Mutating a nanobody against a Nonomuraea STAS domain-containing protein

Target sequence: MSDVQRVDHDTCTVLRLVGAFGSEAEPATRLQEVMNLLPTPACVVLDVTEMTNWDETTVDALIGAGKQAWSEAGWLVVAAAPPGLAERFHAAALPFVLYDTTDDAVAAFGSQR

Starting nanobody (VHH): QVQLQESGGGLVQPGGSLRLSCAASGLTVSNNFMSWYRQAPGKERELVATTNSGGGLTQYADSVKGRFTISRDNAKNTVSLQMNSLKPEDTAVYYCNLYYLRGGTEYNYWGQGTQVTVSS

This is the structural model for those sequences.
Amino acid sequence: MSDVQRVDHDTCTVLRLVGAFGSEAEPATRLQEVMNLLPTPACVVLDVTEMTNWDETTVDALIGAGKQAWSEAGWLVVAAAPPGLAERFHAAALPFVLYDTTDDAVAAFGSQR
Amino acid sequence: QVQLQESGGGLVQPGGSLRLSCAASGLTVSNNFMSWYRQAPGKERELVATTNSGGGLTQYADSVKGRFTISRDNAKNTVSLQMNSLKPEDTAVYYCNLYYLRGGTEYNYWGQGTQVTVSS
Repeated sequence: MSDVQRVDHDTCTVLRLVGAFGSEAEPATRLQEVMNLLPTPACVVLDVTEMTNWDETTVDALIGAGKQAWSEAGWLVVAAAPPGLAERFHAAALPFVLYDTTDDAVAAFGSQR
Repeated sequence: QVQLQESGGGLVQPGGSLRLSCAASGLTVSNNFMSWYRQAPGKERELVATTNSGGGLTQYADSVKGRFTISRDNAKNTVSLQMNSLKPEDTAVYYCNLYYLRGGTEYNYWGQGTQVTVSS
């Protein structure tokens, strides 16, 4: 099972991805629905600490969420990406920002203002 | 149209410093990323550092953390890379990159590159 849990902070929103995010779990649809409900411009931290499984469909969905935030004058970063996932973001032709921990990402948005 | 002009490359001894600069002309979109990539002979191009237009979100390759600093002057649409404690393995062509979205379309611009050589 997969879930997207929303936690609002003063300067950003943390979206925690929980569980299996392979293609058969429809993770793109759930993430998209949550992203569409955020006020714009949004500053988003995707926390993947509890994401137990992922594939190329997951990577595409996370990249898509980032592009959505950017196109709406916001920002999106990923926290706690395991090395294999981080390598996929680095291999994309996009300058995607990754943080080791959610606390680091939240702090970065706090200092951006 | 958007153009990127790099400067600051050269020959430097191990332990030395260089500062790369890249000026973007023709940029009208406020939300963007400016980045430095590098490519050594026989290797794939790799991200060295990136920053968003707000300047608060930065990413560095592990191999350069603590030694390189990316900075940005939005009034001049210029990104700089301060490279300290240079090592022979930093030898590469360094490319400036600008990425943004406009009307749903991706725009990805590259400079022509500037050579950095670290050798005694």

The site on this STAS domain-containing protein included a helical stretch carrying K67, W70 and S71, the A73–G74 loop and strand residue W75. It also covered the A93–F96 loop, strand residue V97 and helical residues F109 and Q112. Numbering ran sequentially along each chain, not by an antibody scheme. Structures and binding outcomes alike were computer predictions, not measurements.

In the starting binder, N31 and F33 of CDR1 lay against target W75, as did N52 and L57 of CDR2. In CDR3, Y99 and L101 met target W70, and E106 formed a salt bridge with target K67. Each mutant was built on the incumbent, the best design so far, and its mutations were kept only if it took over.

The N52Q mutant was predicted to bind more weakly than the starting design. Glutamine still lay against target W75, but asparagine's hydrogen bond to target Q112 disappeared, and binder L57 left target V77. The longer side chain probably misplaced the amide.

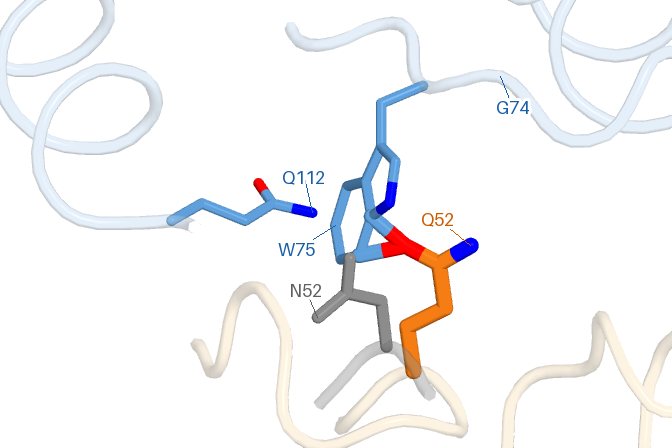
N52Q beside target G74, W75 and Q112, with the old side chain gray, the new one orange and target residues blue. Throughout, dashed lines are the polar contacts of just the one model drawn; the description keeps to bonds found in a majority of the models.

Relative to the incumbent, L101F left the modelled association about the same. Phenylalanine kept leucine's contacts with target K67 and S71 but lost target W70. Gains elsewhere, including a hydrogen bond from binder Q59 to target H90, may have compensated.

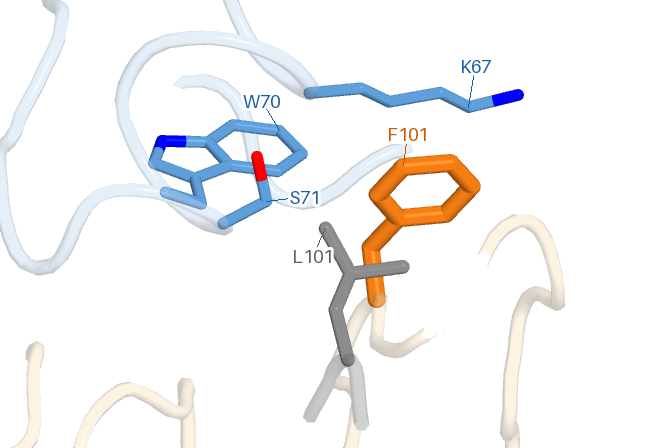
L101F beside target K67, W70 and S71.

Introducing S35W sharply decreased the predicted affinity. This CDR1 serine had made no consistent target contact, and the mutant could not be placed reliably. A bulky indole may not have fitted, though no contacts were available to confirm that.

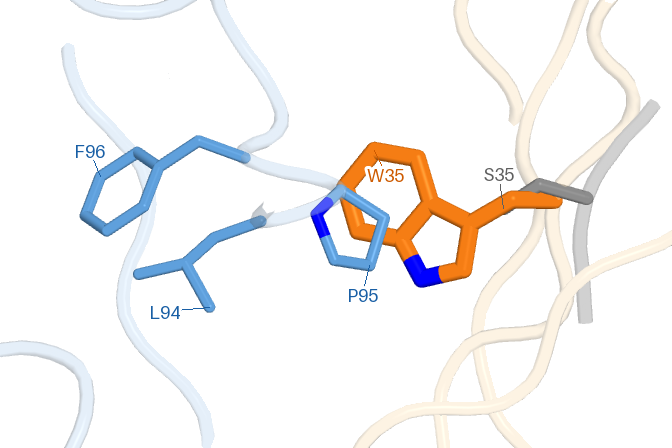
S35W overlaid on the earlier design's pose, near target L94, P95 and F96.

Carrying Y99R, the binder was computed to bind worse than the incumbent. Tyrosine had rested against target W70, L94 and P95, whereas the arginine mutant had no dependable binding geometry. That nonpolar patch presumably suited a ring better than a charge.

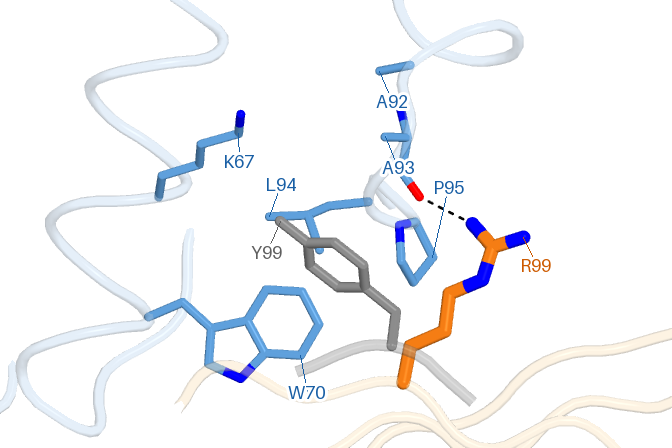
Binder Y99R near target K67, W70, L94 and P95.

After F33Y, N52Q and L101I together, the binder showed a predicted gain in affinity and became the incumbent. Y33 kept the ring contacts with target W70, W75 and P95 and added a hydrogen bond to the target G74 backbone. Q52 again lacked the bond to target Q112, and I101 touched target K67 and S71 but not W70.

The binder also shifted, bringing its Y37 to target A93 and L94 and its T50 to target W75, while its N31 left target G74 and W75. The new hydroxyl was a plausible contributor, but this mutant could not separate the three mutations.

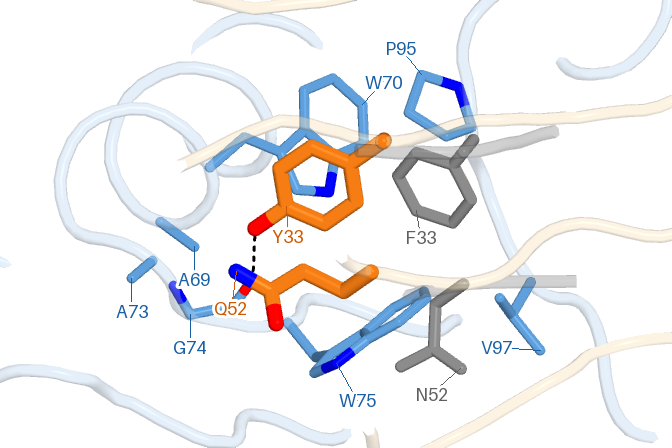
F33Y and N52Q near target W70, G74, W75 and P95.

The N31F, Y33F, G55N mutant was expected to bind more weakly than the new incumbent. F31 and F33 kept their packing but lost hydrogen bonds to the target backbone at W70 and G74, respectively. N55 only grazed target C43 and W75. Losing the polar anchors was a likely cause, though no mutation was isolated.

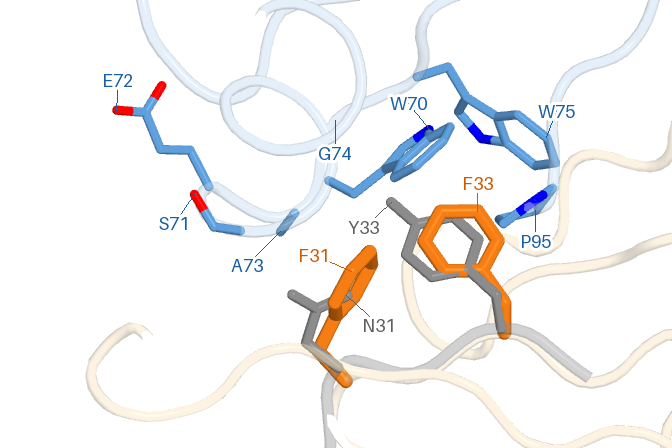
Y33F and N31F near target W70, A73, G74 and W75.

Relative to the incumbent, Y33R, Y99S and I101V greatly weakened the modelled association. No reliable complex emerged. Both rings that had met target W70 and P95 were gone, which probably mattered more than shortening residue 101.

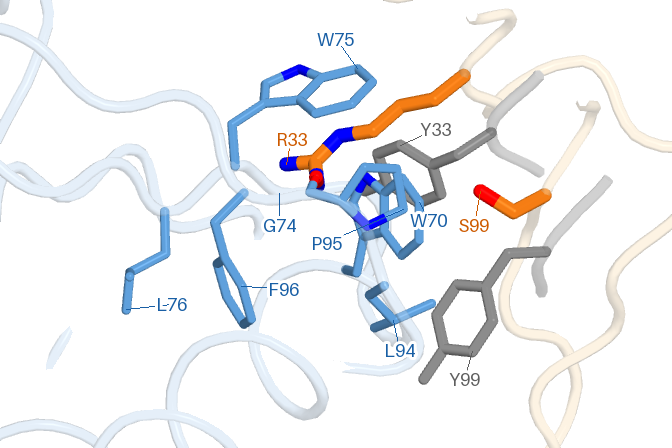
Y33R and Y99S near target W70, W75, L94 and P95.

Introducing G54I increased the predicted affinity, and this mutant took over. Glycine had made no lasting contact, whereas isoleucine reached target A73, and binder Q52 gained a hydrogen bond to that alanine's backbone. Nonpolar packing against the small alanine may have helped seat CDR2 on the loop.

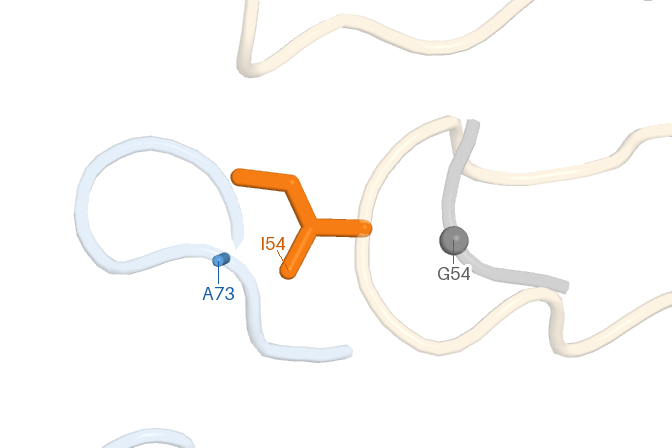
G54I beside target A73.

Carrying L57S, the binder was computed to bind better and became the next incumbent. Leucine had leaned on target W75, F109 and Q112. Serine kept only W75 but also hydrogen-bonded to it, while binder Q52 traded its bond to target A73 for packing. Tryptophan offers a polar NH as well as a flat face, and a small hydroxyl partner apparently served better here than broader packing.

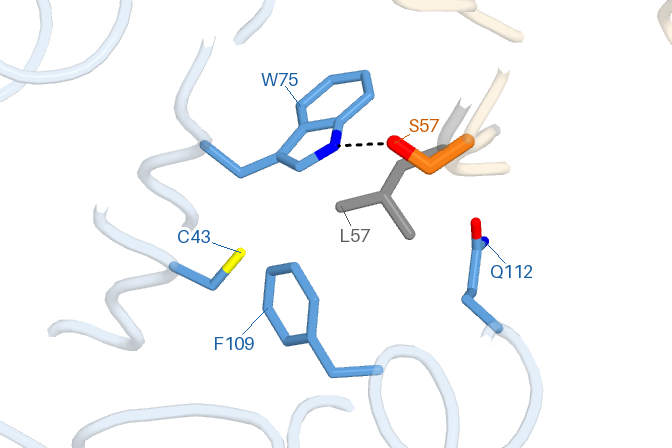
L57S near target C43, W75, F109 and Q112.

After N32Y, M34F and S57L, the binder showed a predicted loss in affinity. Positions 32 and 34 had no stable target contact before or after. Restoring leucine removed the hydrogen bond to target W75, and binder Y33 slipped off target P95. The reversion could have accounted for the loss, although indirect CDR1 effects remained possible.

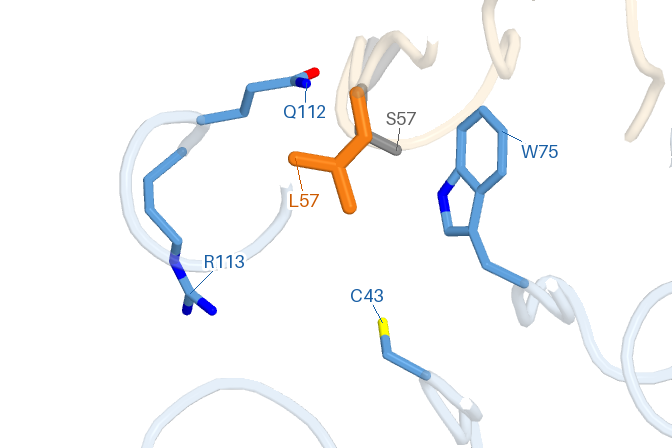
S57L near target C43, W75 and Q112.

The G55T mutant was expected to bind about as well as the incumbent and was not kept. Where glycine had made no regular contact, threonine merely brushed target P41 and A73. Binder D62 was no longer close to the like-charged target D100, without evident net benefit.

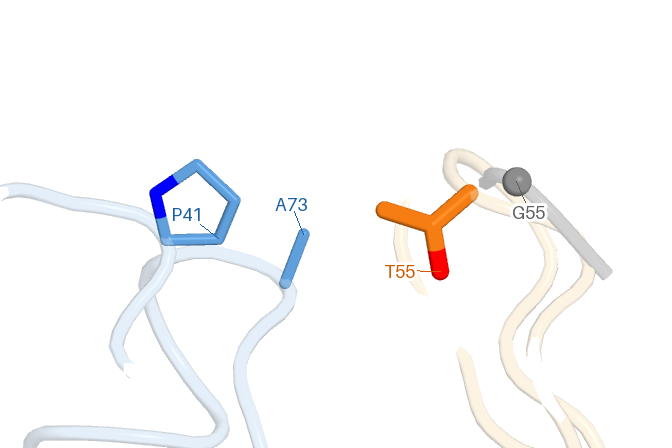
G55T beside target P41 and A73.

Relative to the incumbent, Y33F greatly weakened the modelled association. The ring still met target W70, W75 and P95, but tyrosine's hydrogen bonds to the target backbone at W70 and G74 vanished. New bonds from binder Q52 and D62 did not make up the difference. Because only the hydroxyl had been removed, this strongly suggested that it anchored the interface.

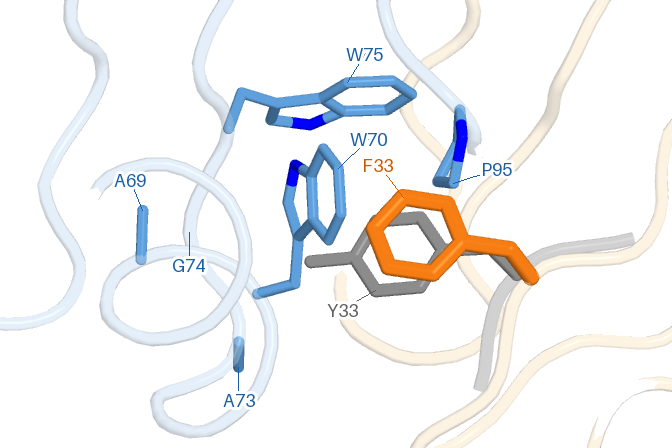
Y33F among target W70, G74, W75 and P95.

Introducing M34F, T51F and S57L decreased the predicted affinity. Residue 34 still had no stable target contact, and F51, like threonine before it, only skimmed target W75. L57 again gave up the hydrogen bond to that tryptophan, the likeliest explanation given the earlier single mutation.

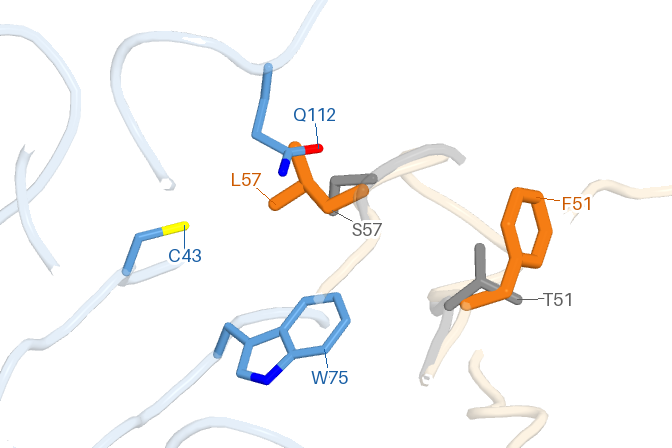
S57L and T51F near target C43, W75 and Q112.

Carrying N31Y, Y33I and Y99N, the binder was computed to bind far worse than the incumbent. Its position on the target became uncertain. The replaced residues had supplied hydrogen bonds to the target backbone at W70, S71 and G74 and aromatic packing around target P95, so several losses probably combined.

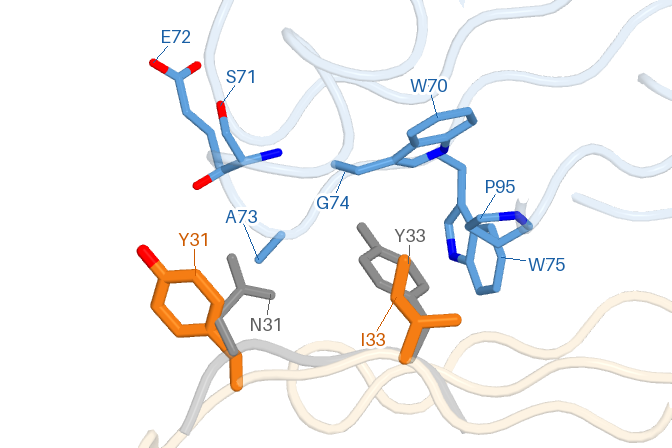
Y33I and N31Y overlaid on the earlier design's pose, near target W70, S71, G74 and W75.

After Y33N, S57G and Y99D, the binder showed a large predicted loss in affinity. No trustworthy arrangement was found. Both tyrosine rings and the serine hydroxyl were gone, and aspartate presumably suited the nonpolar patch at target L94 poorly, but the individual costs could not be separated.

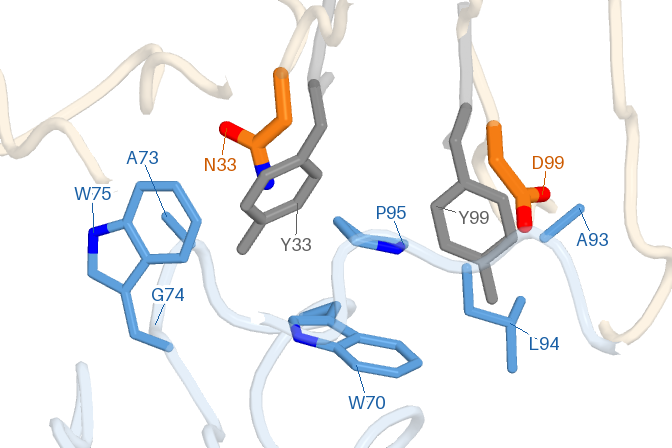
Y33N and Y99D overlaid on the earlier design's pose, near target W70, W75, L94 and P95.

The Q52H, S57K, Y99F mutant was expected to bind more weakly than the incumbent. H52 and F99 preserved their predecessors' contacts. K57 lay against target C43 and W75 without serine's hydrogen bond. Binder I54 also left target A73, and binder N31 lost its bond to target S71. Any of these losses might have contributed.

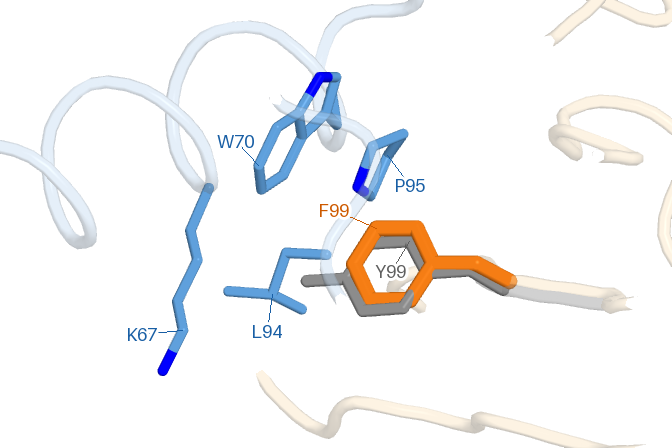
Binder Y99F near target K67, W70, L94 and P95.

The best design overall was the one reached with L57S, carrying F33Y, N52Q, G54I, L57S and L101I. It was predicted to bind far better than the start, with moderate confidence in its modelled interface.

Final sequence: QVQLQESGGGLVQPGGSLRLSCAASGLTVSNNYMSWYRQAPGKERELVATTQSIGGSTQYADSVKGRFTISRDNAKNTVSLQMNSLKPEDTAVYYCNLYYIRGGTEYNYWGQGTQVTVSS

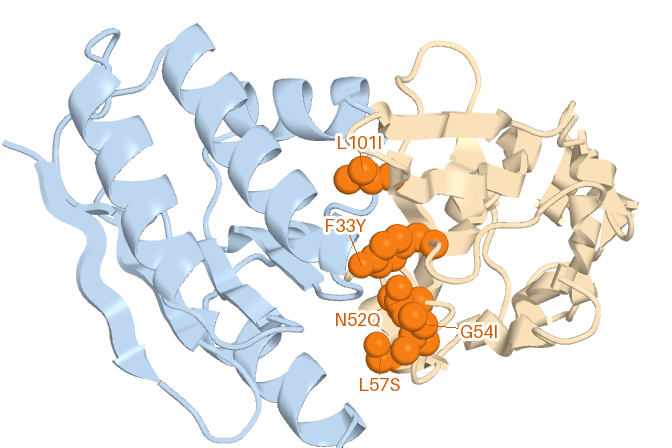
The final complex, with the target pale blue, the binder pale orange and side chains that differ from the start as orange spheres.

The predictions favored two aromatic binder residues against target W70 and P95. Position 33 called for tyrosine, whose ring also met target W75 and whose hydroxyl bonded to the target backbone. Position 99 appeared to need a ring: phenylalanine preserved the packing, though it was never tested alone, while every nonaromatic replacement occurred in a mutant predicted to bind worse.

In CDR2, they favored nonpolar isoleucine at 54 against target A73 and small, hydrogen-bonding serine at 57 against target W75. Binder N31 and Y37 added bonds to the target backbone, and binder E106 paired with target K67, though none was mutated alone. Q52 and I101 were carried along without evidence of individual benefit, and changes at binder position 55 brought no gain. The predictions argued against removing the hydroxyl at binder position 33, putting tryptophan at 35, returning to leucine at 57, or placing a charged or small polar residue at 99.